A phenylalanine displayed on a helix, with an isoleucine one turn away, was the most distinctive feature of the site on this target, an SOS-response transcriptional repressor. The binder was an antibody Fv. All structures were generated by a model, and the effects on binding were predicted from those structures rather than measured.

Target: MPYLNLKGEMAKRNVHIEDISKLLDLHRNSVANKINGKSSFSISEAFKIRNAFFAGEDIEYLFKKE

Starting design: VH: EVQLVESGGGLVQPGGSLRLSCAASGFTSKLTQDHWVRQAPGKGLEWVASISPFFDEISYADSVKGRFTISADTSKNTAYLQMNSLRAEDTAVYYCARAIIYSEYGLAMDYWGQGTLVTVSS VL: DIQMTQSPSSLSASVGDRVTITCRASQSISSYLAWYQQKPGKAPKLLIYSASSLQSGVPSRFSGSRSGTDFTLTISSLQPEDFATYYCQQSYSDVWTFGQGTKVEIK

Here is the predicted structure of the unmutated complex.
């Protein structure tokens, strides 16, 4: 249940967990758990991430689990 | 033709329960978030709860946490609000709304039902 | 919770007037702000999303703007059908909140 498309786009654009941690004001462990599917991003977090680092990408694509 | 239809409102005694339904039809988008918004007589709008099946996300206003439960049956395109331990201050018109606008800055509730009245009175 | 404070609570204006309604967020919400119109006995109707984007079918006399945490809804030339209560609403957090509303009365 990880966010595989998100992880791939992070790698392509050199976006790190720390960048998302700063953006969302969350501890990096919390962000790592979300990215790896141990917990979920909220829809508001998803829009913030897309707008900050992945402009032009579709939310459904980025945050699809599977 | 896009439509949201609420049902299940009525008169109930304090401490009682009601289940509201919001049946959606005519929608083609799969990325949706269903909301309940209420309005007490002569008062403003109060957001109550939301569910987004895509994100496995449920959120509640503090005023209803522990008493209300939102759920969805995506196969029926229907959202529900189970209201328990009802109080006089829960008296309101309950609107369902669907956020579908997929804009750069989040969702907005662009589709609304016409509301169902819940009256909590002895 | 993010508080949304609307000003004024009510106003009276004449047909043709420019009307301005202000909404202030208690913290930064970027442009995650919508404006709704509600007429008596009716469901709310979306006017503006993303702070300044006009919803389809809404007359161009409505516009929205943002300056920091201050958001403005403007009606450039008030029409009789604009008698209503207006609400701002933030979608920045997981818990959505409305402003308390601004009632516009036409005289």
């Amino acid at each position: 249940m990880p966010y595989l498309n998100l992880k791939g786009e992070m790698a392509k654009r050199n976006v790190h967990i720390e960048d998302i941690s700063k953006l969302l004001d969350l501890h990096r462990n919390s962000v790592a758990n979300k990215i790896n599917g141990k917990s979920s991003f909220s829809i508001s977090e998803a829009f913030k991430i897309r707008n900050a680092f992945f402009a032009g990408e579709d939310i459904e694509y980025l945050f699809k689990k599977e | 033709e896009v439509q949201l239809v609420e049902s299940g409102g009525g008169l109930v005694q304090p401490g009682g329960s009601l289940r509201l339904s919001c049946a959606a039809s005519g929608f083609t988008s799969k990325l949706t978030q269903d909301h309940w918004v209420r309005q007490a007589p002569g008062k403003g709008l109060e957001w109550v709860a939301s569910i987004s099946p895509f994100f496995d996300e449920i959120s509640y206003a503090d005023s209803v946490k522990g008493r209300f439960t939102i759920s969805a049956d995506t196969s029926k395109n229907t959202a529900y609000l189970q209201m328990n331990s009802l109080r006089a201050e829960d008296t309101a018109v309950y609107y369902c709304a669907r956020a579908i606008i997929y804009s750069e800055y989040g969702l907005a509730m662009d589709y609304w039902g016409q509301g169902t009245l819940v009256t909590v009175s002895s | 919770d993010i508080q949304m404070t609307q000003s004024p609570s009510s106003l009276s204006a004449s047909v043709g007037d420019r009307v301005t309604i202000t909404c202030r967020a208690s913290q930064s919400i970027s442009s995650y702000l919508a404006w709704y119109q509600q007429k008596p006995g009716k469901a709310p109707k979306l006017l503006i999303y993303s702070a300044s984007s006009l919803q389809s079918g809404v007359p161009s006399r409505f516009s929205g703007s943002r300056s920091g945490t201050d958001f403005t809804l403007t009606i450039s030339s008030l029409q009789p059908e604009d008698f209503a209560t207006y609400y701002c609403q933030q979608s920045y957090s997981d818990v959505w909140t409305f402003g308390q509303g601004t009632k516009v009365e036409i005289k």

Heavy-chain residues carry the prefix H:, light-chain residues L:, and target residues none. Numbering is sequential along each chain. Each step was compared with the parent, the best design up to that point.

At the start, H:L107 lay against that helical pair, F47 and I43, while H:F54 and H:F55 covered the neighboring surface around F63. H:D56 formed a salt bridge with K65, and L:Y32 and L:Y92 met the helix near K48.

## Step 1: L:D94K

The L:D94K variant, set against the parent, was predicted to be a stronger binder. The CDR-L3 aspartate had only grazed S42 and S44, and the lysine made no lasting contact. The charge reversal may have mattered, but the contacts did not explain the gain. The variant became the parent.

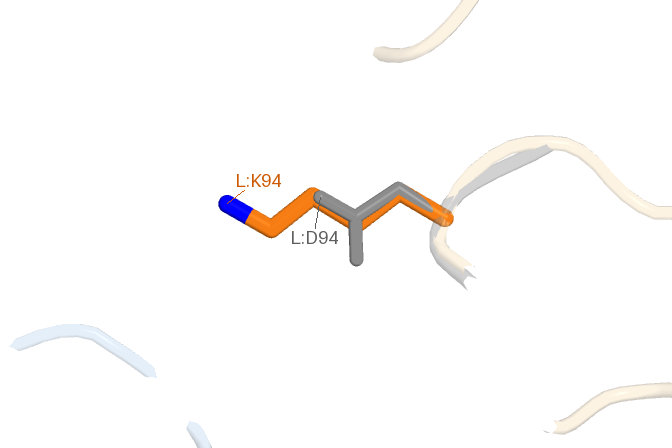
L:D94K, with the old binder laid onto the new pose, shows the old side chain in gray and the new in orange; target residues, blue in close-ups, are too distant to appear. These views use one predicted model apiece and draw its polar contacts as dashes; the text goes by what most predictions agree on, which may be fewer bonds.

## Step 2: H:E57S

The H:E57S variant was compared with the parent, and its predicted binding was inferior. The CDR-H2 glutamate had rested on S42 and I43 and hydrogen-bonded to the I43 backbone, which the shorter serine apparently could not reach. H:E104 also lost hold of S44, and a new backbone hydrogen bond from H:K30 to E60 evidently did not compensate. The glutamate stayed.

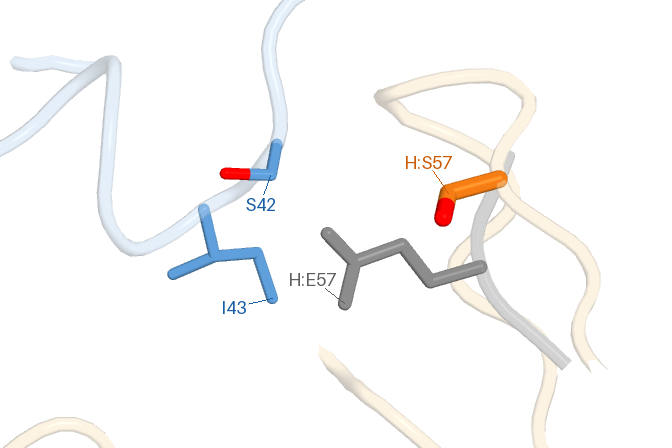
H:E57S is shown beside S42 and I43.

## Step 3: H:Y105Q

According to the structural model, H:Y105Q increased binding. The CDR-H3 tyrosine had merely brushed S44, and the glutamine had no steady partner, but the pose shifted. H:Q33 now met I43, while H:F55 gained F63 and a backbone hydrogen bond to S40. H:L31 left I59, H:F55 left S42, and H:E57 lost its bond to I43. Removing a bulky, little-used ring perhaps let the Fv settle more favorably. This variant became the parent.

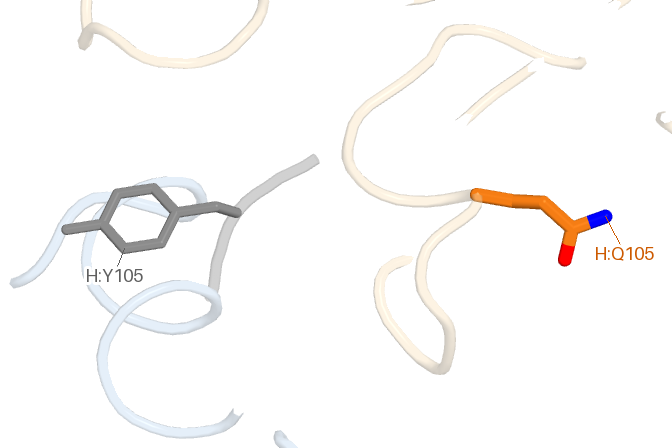
H:Y105Q is shown with the old binder laid onto the new pose and no target residue in range.

## Step 4: H:F55T

Against the parent, H:F55T was predicted to be a far weaker binder. The CDR-H2 phenylalanine had nestled among F41, I43, A46 and F63; with threonine, the model could not place the Fv reliably. A short, partly polar side chain probably covered too little of this hydrophobic patch. The substitution was dropped.

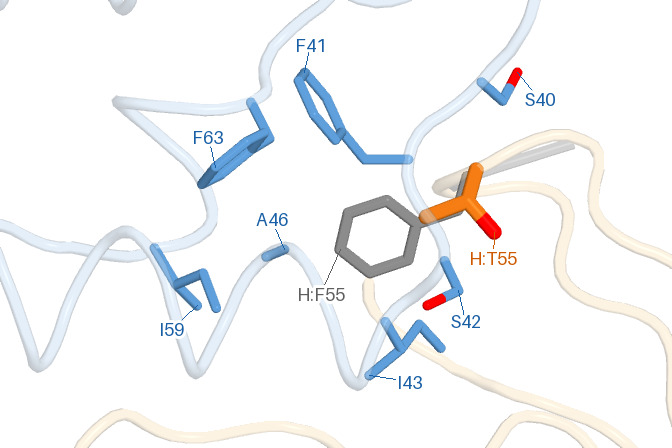
H:F55T is shown among F41, I43, A46, I59 and F63.

## Step 5: H:E57S

H:E57S was tried on the current parent, and its predicted binding was superior. Since the shift in pose, the glutamate had simply leaned on S40 and S42. Serine skimmed these and F41, and H:F55 lost its backbone bond to S40. With the I43 hydrogen bond already gone, the glutamate's size and charge probably no longer paid their way. The same substitution can therefore fare differently in different poses, and this time it was kept.

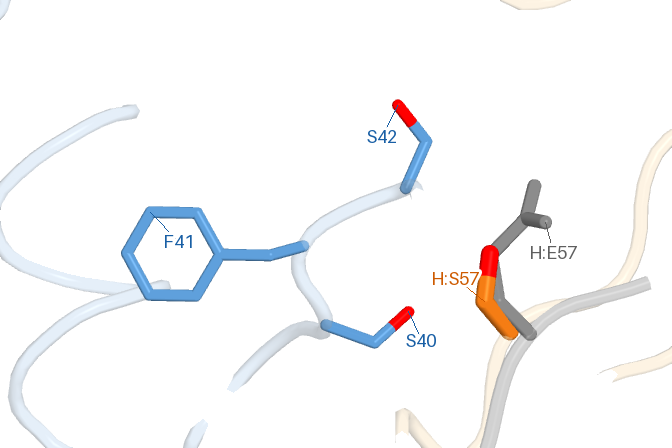
H:E57S is shown beside S40, F41 and S42.

## Step 6: H:L107R

In the model, H:L107R greatly decreased binding. The CDR-H3 leucine had sat against I43 and F47, and the arginine variant found no dependable pose. Burying a charge against these nonpolar side chains was probably costly, and leucine was retained.

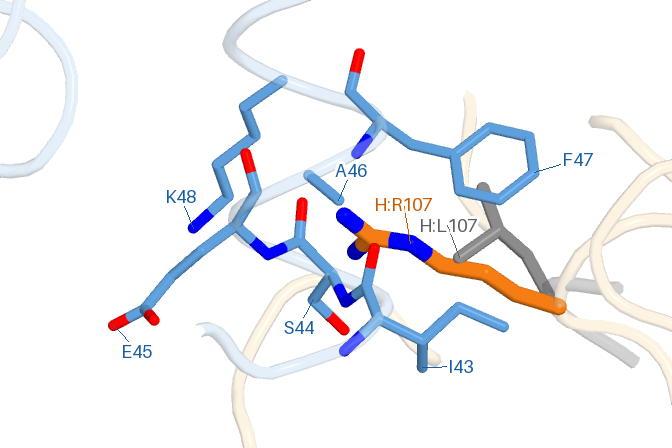
H:L107R, laid onto the parent's pose, is shown near I43, S44 and F47.

## Step 7: H:S103G

The H:S103G variant was expected to bind more weakly than the parent. The CDR-H3 serine had scarcely touched F47. Glycine made a backbone hydrogen bond to R50, but neighboring H:E104 lost its R50 salt bridge and its contact with F47, and H:F54 left K64. A more flexible loop may have positioned the glutamate less well. Serine stayed.

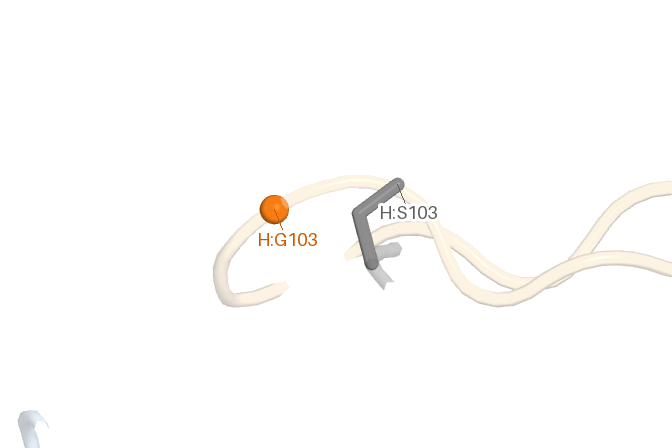
H:S103G is shown with the old binder laid onto the new pose and no target residue in range.

## Step 8: H:Q33R

When H:Q33R was set against the parent, its computed binding was far inferior. The CDR-H1 glutamine had lain against I43, whereas arginine left the pose uncertain. A longer, charged side chain probably fitted poorly beside the isoleucine, and it was not kept.

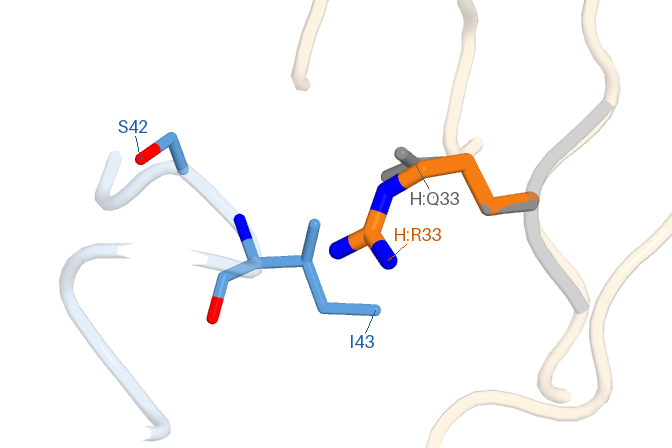
H:Q33R, laid onto the parent's pose, is shown near S42 and I43.

## Step 9: H:S57I

According to the model, H:S57I sharply decreased binding. Serine had lightly touched the S40–S42 loop; with isoleucine, no convincing pose emerged. Glutamate had been accommodated here, so branching near the backbone or loss of polarity seemed likelier causes than size alone. The parent stood.

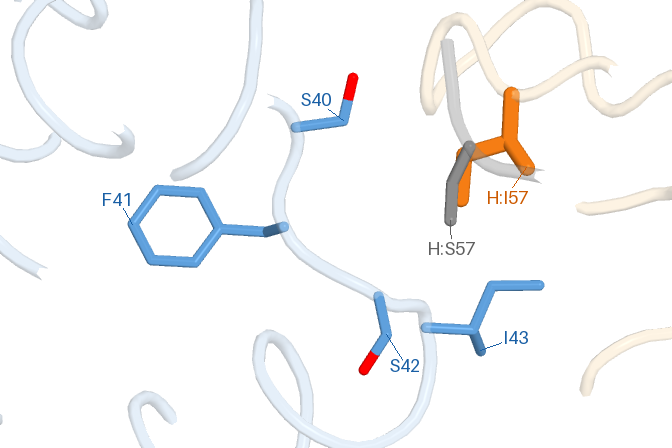
H:S57I is shown beside S40, F41, S42 and I43.

## Step 10: H:E104K + L:Y92H

The H:E104K + L:Y92H variant was predicted to be a much weaker binder than the parent. H:E104 had touched F47, paired with R50 and hydrogen-bonded to N51; lysine made only a backbone bond to R50. In CDR-L3, histidine hydrogen-bonded to K48 but lacked the tyrosine's packing against it, and L:Y32 lost its bond to the K48 backbone. Placing a positive charge near R50 was a plausible culprit, though the effects could not be separated. Neither substitution was kept.

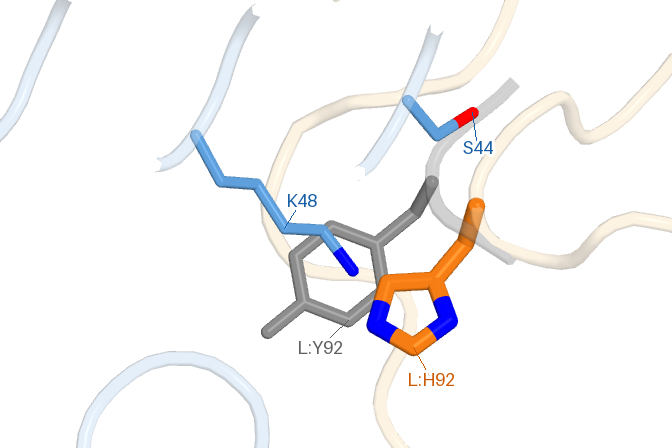
L:Y92H is shown beside S44 and K48.

## Step 11: H:D56W

Compared with the parent, H:D56W had far inferior predicted binding. The backbone hydrogen bond from this CDR-H2 position to S40 survived, but tryptophan merely rested on K65, where aspartate had formed a salt bridge. Bulk apparently could not replace charge pairing, so aspartate remained.

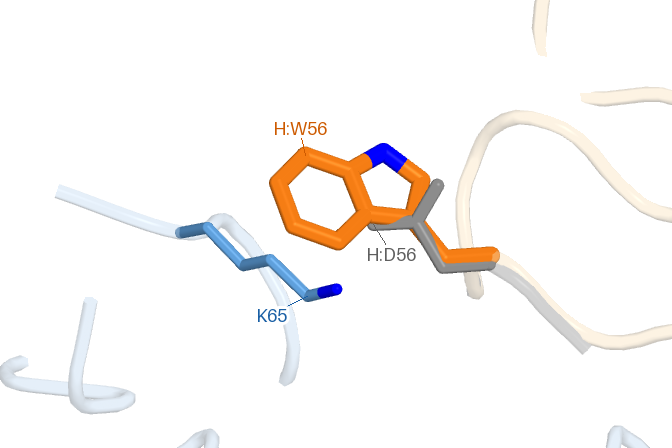
H:D56W is shown beside K65.

## Step 12: H:I101L + H:L107R

In the structural model, H:I101L + H:L107R greatly reduced binding. In CDR-H3, H:I101 had contacted I43 and I59, and H:L107 had covered I43 and F47; the variant could not be placed with confidence. H:L107R had done similar damage alone, so little could be learned about H:I101L. Both were discarded.

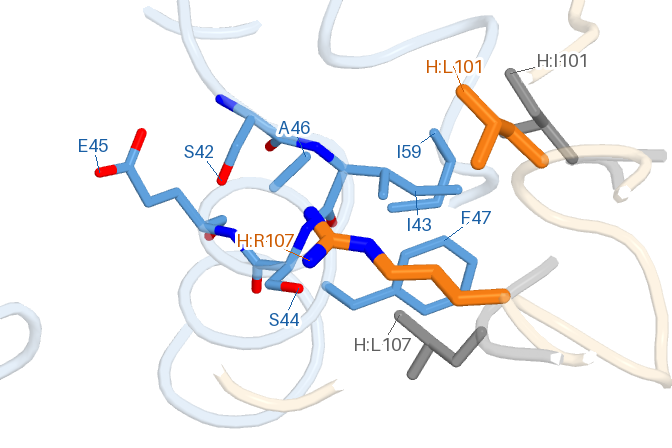
H:I101L + H:L107R, laid onto the parent's pose, is shown near I43, F47 and I59.

## Step 13: H:G106S

The H:G106S variant was predicted to be a far weaker binder than the parent. The CDR-H3 glycine had grazed I43, while serine made no stable contact and the pose moved. H:Q33 left I43, H:F55 left F63 and H:E104 left F47, despite gains at E60, I59 and S42. The loop may have needed glycine's small size or backbone freedom, and glycine stayed.

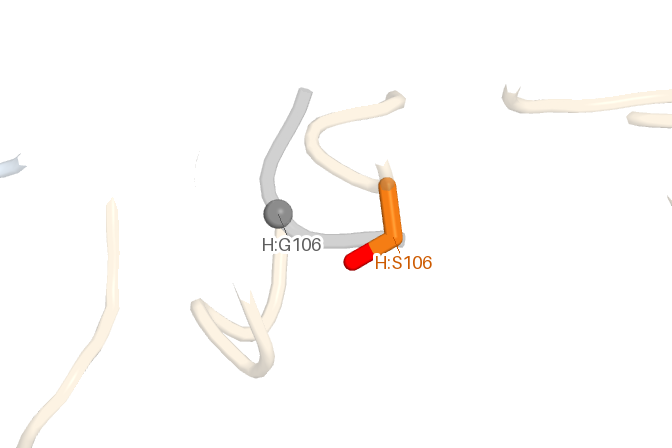
H:G106S is shown with the old binder laid onto the new pose and no target residue in range.

## Step 14: H:F55M + L:Y32R

H:F55M + L:Y32R was set against the parent, and its modelled binding was far inferior. H:F55 had covered the patch around I43 and F63, while L:Y32, in CDR-L1, had lain on F47 and K48 and hydrogen-bonded to N51 and the K48 backbone. The variant had no reliable pose. Arginine may have been repelled by K48, but methionine's share was unknown. The pair was dropped.

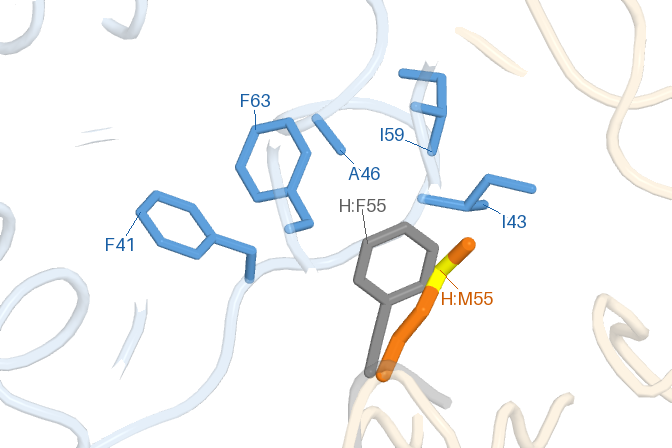
H:F55M, laid onto the parent's pose, is shown among F41, I43, A46, I59 and F63.

## Step 15: H:F55T + H:S57H

According to the model, H:F55T + H:S57H decreased binding severely. With the phenylalanine gone from its hydrophobic patch and a ring replacing the serine beside S40–S42, the pose was undetermined. H:F55T alone had been very damaging in an earlier parent, so histidine could not be judged. Neither was kept.

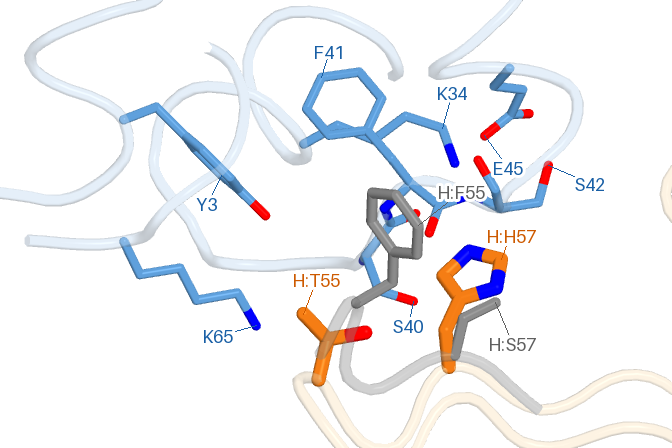
H:F55T + H:S57H, laid onto the parent's pose, is shown near S40, F41, S42 and K65.

## Step 16: L:S91T

The L:S91T variant was expected to be a weaker binder than the parent. This CDR-L3 position kept its backbone hydrogen bond to S44, but H:E104 lost contact with F47. The added methyl group may have nudged CDR-H3, although the contacts offered little explanation. Serine was retained.

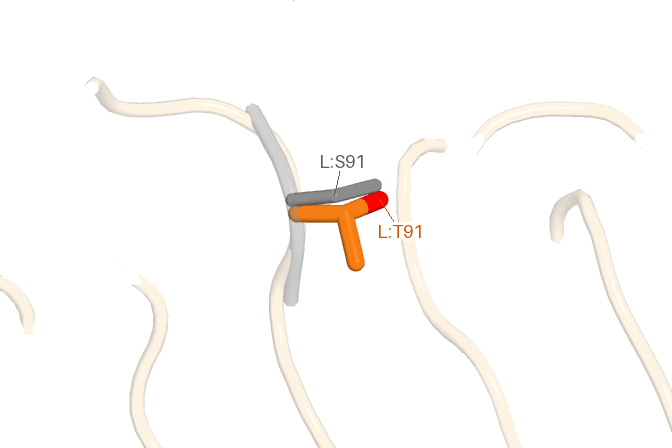
L:S91T is shown with no target residue in range.

## Step 17: H:F55L + L:Y92W

H:F55L + L:Y92W was compared with the parent, and its predicted binding was superior. Leucine gave up F41, A46 and I59 but held I43 and F63 and made a backbone hydrogen bond to K65. Tryptophan preserved the tyrosine's packing and backbone bond with K48. New hydrogen bonds linked H:S57 to the F41 backbone and L:W96 to S44. A smaller hydrophobic side chain may have let CDR-H2 sit closer, but neither substitution could be credited alone. Both were kept.

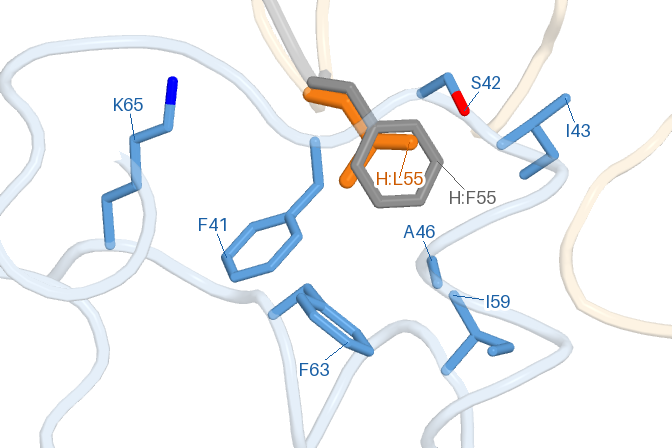
H:F55L is shown among F41, I43, A46, I59, F63 and K65.

## What the predictions favored

The best design combined H:F55L + H:E57S + H:Y105Q + L:Y92W + L:D94K. It had a confidently modelled interface and was predicted to bind far better than the starting design.

Final design: VH: EVQLVESGGGLVQPGGSLRLSCAASGFTSKLTQDHWVRQAPGKGLEWVASISPFLDSISYADSVKGRFTISADTSKNTAYLQMNSLRAEDTAVYYCARAIIYSEQGLAMDYWGQGTLVTVSS VL: DIQMTQSPSSLSASVGDRVTITCRASQSISSYLAWYQQKPGKAPKLLIYSASSLQSGVPSRFSGSRSGTDFTLTISSLQPEDFATYYCQQSWSKVWTFGQGTKVEIK

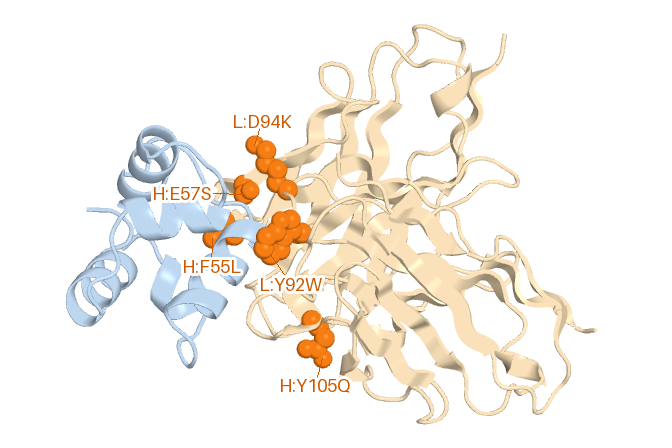
The final complex shows the target in pale blue, the binder in pale orange and the changed side chains as orange spheres.

The predictions favored nonpolar cover for I43, F47 and F63, supplied by leucines at H:55 and H:107 alongside H:I101 and H:F54, with neutral H:Q33 beside I43. Around that core they favored acidic side chains at H:56 and H:104, facing K65 and R50, and aromatic ones at L:32 and L:92, along K48. Serine suited H:57 once the pose had shifted, and H:S103, H:G106 and L:S91 were best left alone.

The predictions argued against arginine beside I43, threonine at H:55, isoleucine at H:57, and giving up either salt bridge.